Interviewer: The target is a carrier domain-containing protein from Alphaproteobacteria.

Target sequence: MTNEDIMTLIAQETGIAPEKLHPEATLTTLDISSIDLVSVLFEIEDRYGVEIQPEDIPPDSTLQQLIDRIAASAKA

Starting binder: PSFEEIREEMIRSGRRFRRVLERARGNPSLYRRLMSDQRSQFRENFRILLEAGASPEKVEELREEMYEYLREELRFPEEEAFFIVFQ

Designer: All structures and binding effects here are computed, not measured, and may be mistaken.

Interviewer: The first trial is Ser13His, at a binder serine that grazes target Ile35. What affinity change is expected?

Designer: None to speak of. Histidine packs against Ile35, but binder Leu34 loses touch with target Ser34, perhaps offsetting that. The starting binder remains the template, the best design so far.

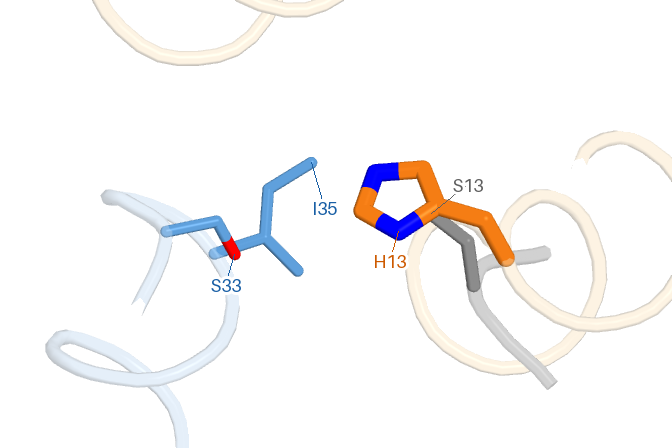
Ser13His near target Ser33 and Ile35, with the old side chain gray, the new orange and target residues blue. Each close-up shows one of several predicted models, with close polar atoms joined by dashes; the discussion ignores those that don't recur across predictions.

Interviewer: Binder Arg16 pairs with target Asp36, Leu34 rests on target Ser34, Ile35 and Val38, and Gln38 touches Ile35. Identify the impact of Arg16Tyr, Leu34Lys and Gln38Met.

Designer: Predicted binding strength decreases. No reliable pose emerges, and the three mutations' effects cannot be separated.

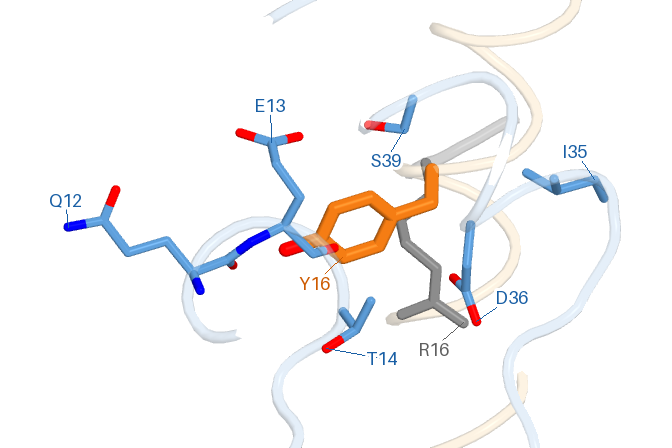
Arg16Tyr overlaid on the template's pose, near target Glu13, Asp36 and Ser39.

Interviewer: Binder Glu44 has no steady target contact. After Glu44Arg, does binding go down?

Designer: No, it is predicted to stay about level. Arginine finds no steady partner either, so the template stands.

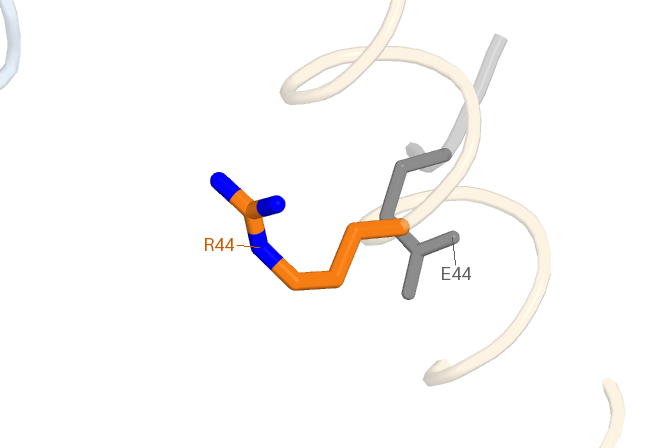
Glu44Arg, with no target residue close enough to draw.

Interviewer: Binder Val20 sits against target Val38, Ser39 and Phe42. Arg23 leans on Phe42 and forms salt bridges with target Glu45 and Asp46, while Ala24 brushes Phe42. How do Val20Met, Arg23Val and Ala24Ser change affinity?

Designer: They probably lower it. The pose is uncertain, though valine at 23 cannot keep those salt bridges.

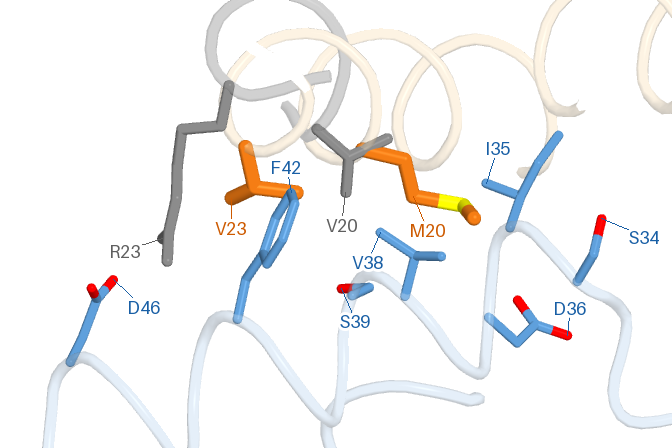
Val20Met and Arg23Val overlaid on the template's pose, near target Val38, Phe42 and Asp46.

Interviewer: Does Arg23Met alone, at that same arginine, enhance binding?

Designer: No, it reduces predicted binding, leaving no trustworthy pose. Methionine is long but uncharged, suggesting that the two target acids need a positive partner.

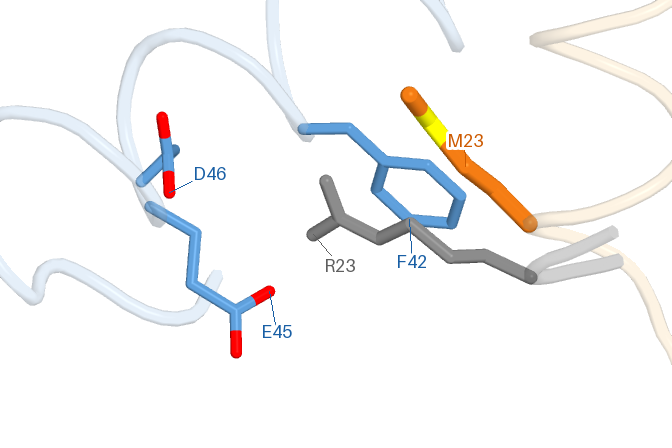
Arg23Met beside target Phe42, Glu45 and Asp46.

Interviewer: True or false: Leu34Arg, replacing the leucine on target Ser34, Ile35 and Val38, changes binding very little.

Designer: False; predicted binding deteriorates. The binder cannot be placed confidently, but a charge plausibly suits this largely nonpolar patch poorly.

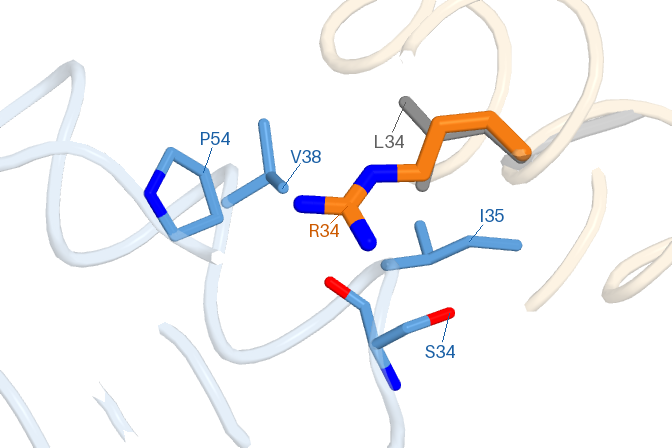
Leu34Arg overlaid on the template's pose, near target Ser34, Ile35 and Val38.

Interviewer: What affinity change is expected for Arg23Asn, at the arginine spanning target Phe42, Glu45 and Asp46?

Designer: A decrease, with no dependable pose. Asparagine is polar, but presumably lacks the necessary reach and charge.

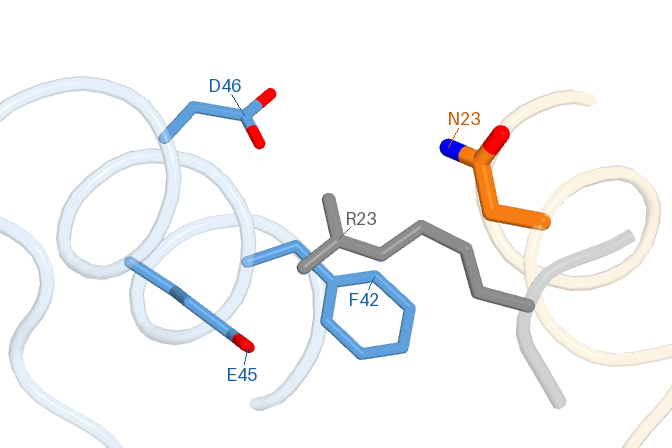
Arg23Asn beside target Phe42, Glu45 and Asp46.

Interviewer: Identify the impact of Arg16Asn, which removes that arginine's salt bridge to target Asp36.

Designer: Predicted binding strength increases greatly, and this becomes the template. Asparagine hydrogen-bonds to Asp36 and the target's Glu13 backbone, and packs against target Ser39. Binder Arg12 also gains hydrogen bonds to the backbone of target Glu13 and Thr14. The compact amide seemingly fits better and lets Arg12 settle in.

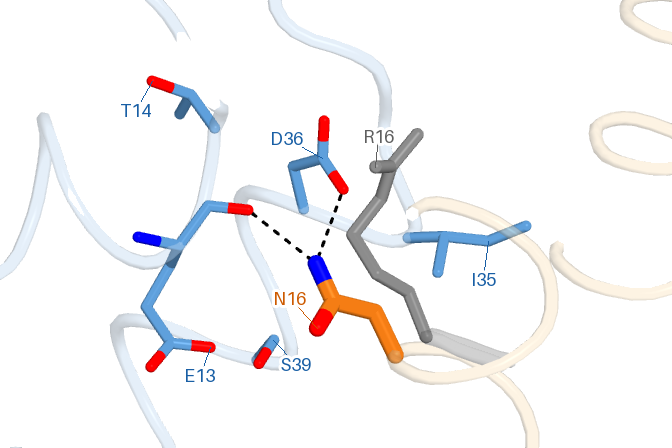
Arg16Asn among target Glu13, Thr14, Asp36 and Ser39.

Interviewer: Binder Ser13 still only grazes target Ile35. With Ser13His on this template, does binding go down?

Designer: Yes, sharply, in the prediction. Histidine merely skims target Ser33 and Asp36. Binder Arg33 gains a salt bridge to target Glu55, but Arg12 loses its hydrogen bond to target Glu13 and its packing on Thr14, which may explain the drop.

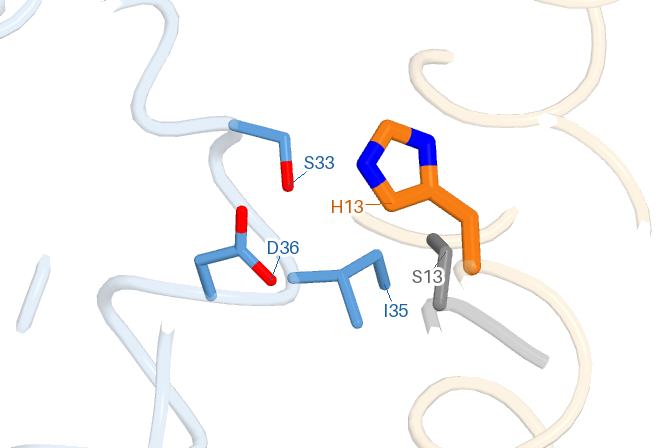
Ser13His near target Ser33, Ile35 and Asp36.

Interviewer: Binder Glu9 lies near the like-charged target Asp36, Phe17 packs against target Ile35, and Arg19 pairs with target Glu13. How do Glu9Arg, Phe17Tyr and Arg19Pro change affinity?

Designer: They probably lower it greatly. Arg9 pairs with target Asp31 and Tyr17 keeps the Ile35 contact, but Pro19 loses the salt bridge and binder Arg12 lets go of the Glu13 backbone. Proline may distort the first helix, though its share is not isolated.

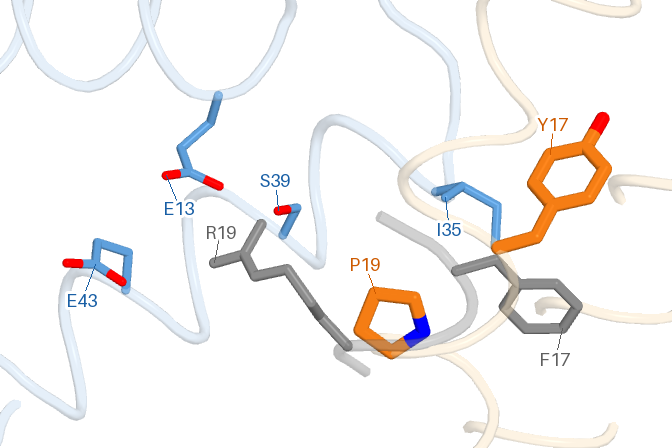
Phe17Tyr and Arg19Pro near target Glu13, Ile35 and Ser39.

Interviewer: Binder Ser13 and Gln38 border target Ile35, and Arg23 holds target Phe42, Glu45 and Asp46. Do Ser13Asp, Arg23Gln and Gln38His enhance binding?

Designer: No, they greatly reduce predicted binding, and no reliable pose remains. Losing Arg23's charge is one plausible contributor.

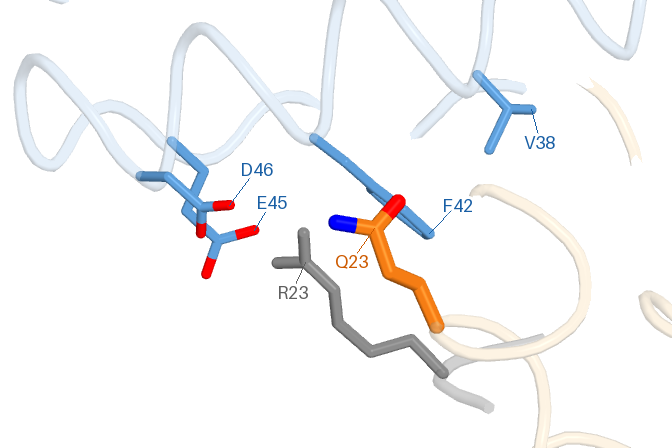
Arg23Gln overlaid on the template's pose, near target Phe42, Glu45 and Asp46.

Interviewer: Binder Ser13 skims target Ile35, Arg19 pairs with target Glu13, and Arg63 has no steady contact. True or false: Ser13His, Arg19Lys and Arg63Lys together change binding very little.

Designer: False; predicted binding improves, and all three enter the template. His13 hydrogen-bonds to target Ser33 and packs against it and Ile35. Lys19 keeps the salt bridge, while Lys63 stays clear. Binder Asp37 trades its hydrogen bond with target Ser34 for one with the Ile35 backbone. Histidine alone gave no gain, so its value apparently depends on its surroundings.

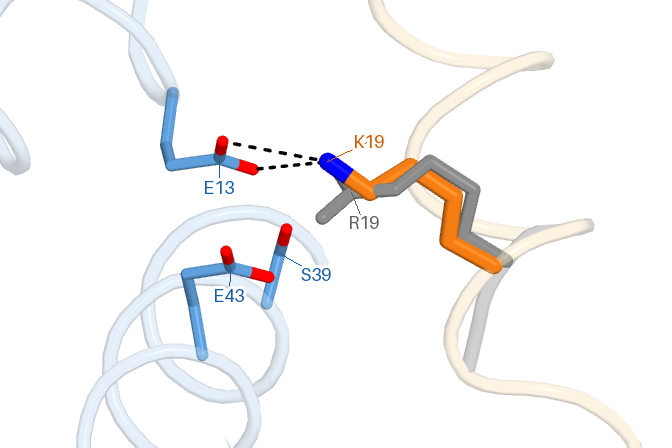
Arg19Lys near target Glu13, Ser39 and Glu43.

Interviewer: Binder Asn16 bonds to target Glu13 and Asp36, Val20 covers target Val38, Ser39 and Phe42, and Arg23 reaches target Glu45 and Asp46. What affinity change is expected for Asn16Asp, Val20Ala and Arg23Lys?

Designer: A large decrease, without a credible pose. Aspartate could repel Asp36, alanine fills less space, and lysine may bridge two acids less well. Any of these could matter.

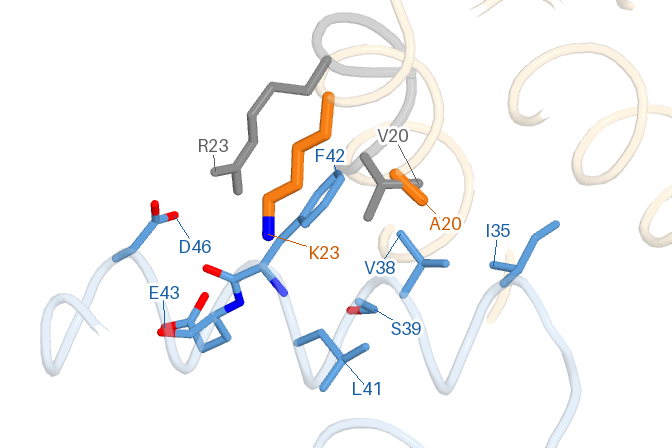
Arg23Lys and Val20Ala overlaid on the template's pose, near target Val38, Phe42 and Asp46.

Interviewer: Binder Glu44, Glu61 and Phe76 all lack steady target contacts. Identify the impact of Glu44Arg, Glu61Ala and Phe76Ile.

Designer: Predicted binding strength increases, and the template takes all three. Arg44, on the second helix, now forms a salt bridge with target Asp31, while the other two stay clear. That bridge may help, but Glu44Arg alone was neutral earlier, so the credit is uncertain.

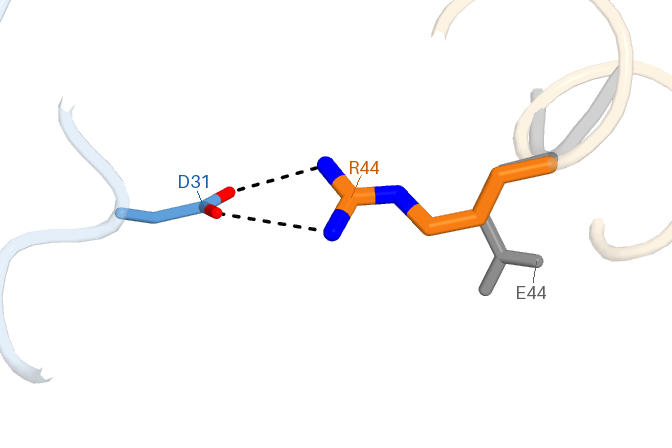
Glu44Arg beside target Asp31.

Interviewer: Binder Leu34 still rests on target Ser34, Ile35 and Val38. After Leu34Tyr, does binding go down?

Designer: Yes, steeply, by prediction. Tyrosine keeps only Val38. Binder Arg33 and Asp37 lose contacts with Ser34, and Asp37 its bond to the Ile35 backbone. Binder Lys19 gains target Ser39 and Glu43, but the ring seems too bulky for the second helix to sit snugly.

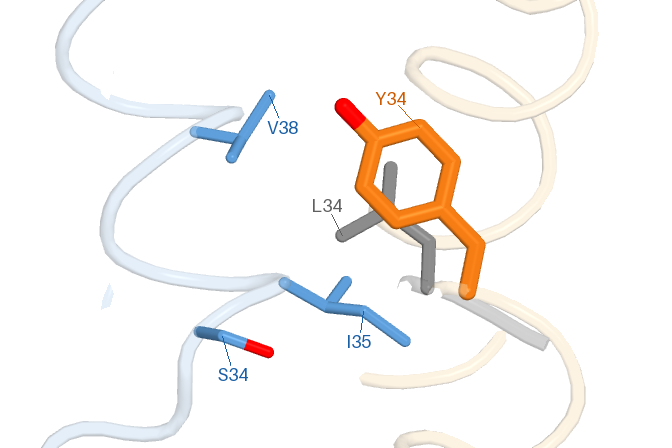
Leu34Tyr near target Ser34, Ile35 and Val38.

Interviewer: Binder His13 engages target Ser33 and Ile35, whereas Met10 and Leu49 make no steady contact. How do Met10Ala, His13Asn and Leu49Ala change affinity?

Designer: They probably lower it greatly. Asn13 only brushes the target, binder Arg33 releases target Ser34, and binder Asp37 slips from Ile35 back to Ser34. The alanines touch nothing on the target but might loosen the binder's own packing.

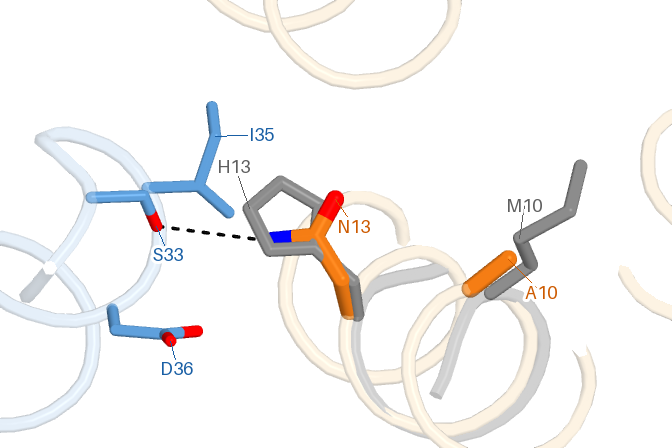
His13Asn and Met10Ala, with target Ser33, Ile35 and Asp36.

Interviewer: Binder Arg12 bonds to the backbone of target Glu13 and Thr14 and pairs with target Asp36. Leu34 and Asp37 both contact target Ser34 and Ile35. Do Arg12Tyr, Leu34Trp and Asp37Leu enhance binding?

Designer: No, predicted binding falls greatly, and the pose is unresolved. Lost polar contacts and tryptophan's bulk are both possible causes.

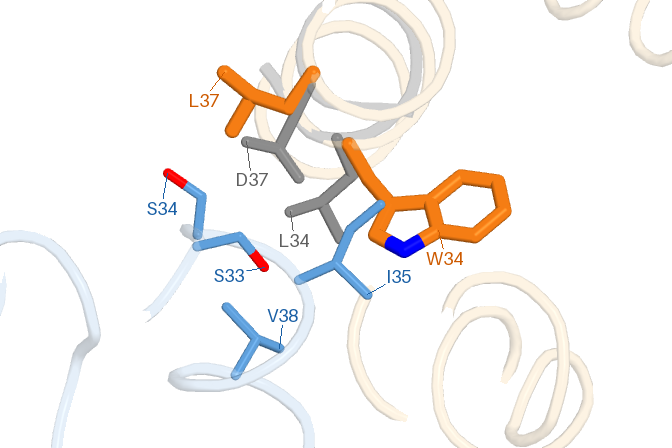
Asp37Leu and Leu34Trp overlaid on the template's pose, near target Ser34, Ile35 and Val38.

Interviewer: Binder Arg12 holds target Glu13, Thr14 and Asp36, His13 bonds to target Ser33, and Leu34 covers target Ile35 and Val38. True or false: Arg12Tyr, His13Phe and Leu34Arg change binding very little.

Designer: False; predicted binding deteriorates badly, with no reliable pose. Leu34Arg was unfavorable alone, and the other two probably sacrifice hydrogen bonds.

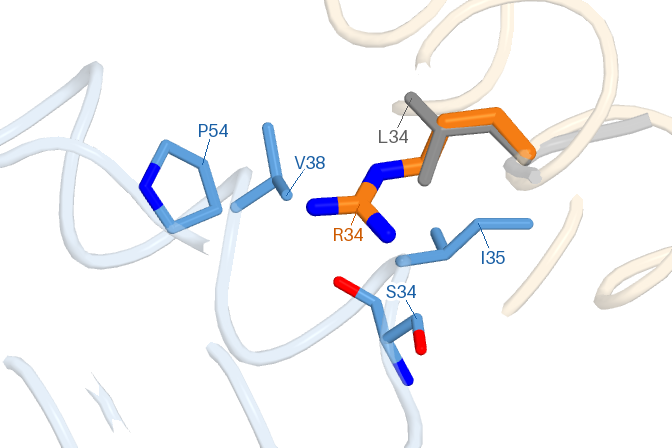
Leu34Arg overlaid on the template's pose, beside target Ser34, Ile35 and Val38.

Interviewer: Which design is best overall?

Designer: The template carrying Ser13His, Arg16Asn, Arg19Lys, Glu44Arg, Glu61Ala, Arg63Lys and Phe76Ile. It is predicted to bind far better than the start, with a confidently modelled interface.

Final binder: PSFEEIREEMIRHGRNFRKVLERARGNPSLYRRLMSDQRSQFRRNFRILLEAGASPEKVEALKEEMYEYLREELRIPEEEAFFIVFQ

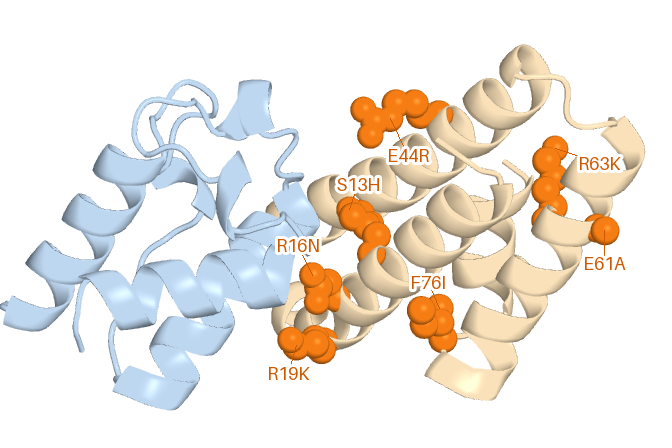
The final complex, with the target pale blue, the binder pale orange and side chains differing from the start as orange spheres.

Interviewer: What does this target want from a binder?

Designer: The predictions favor nonpolar packing ringed by positive charges. Binder Phe17, Val20 and Leu34 cover the patch formed by target Ile35, Val38 and Phe42, with Gln38 alongside. Binder Arg23 pairs with target Glu45 and Asp46, Arg12 with Asp36, Lys19 with Glu13 and Arg44 with Asp31.

Binder position 16 favors a small neutral amide, the clearest single gain. Binder His13, Arg33 and Asp37 hydrogen-bond along target Ser33 to Ile35, though histidine's value depends on context. The predictions argue against removing the charge at binder position 23, placing a charge or large ring at 34 and, more tentatively, putting proline in the first helix.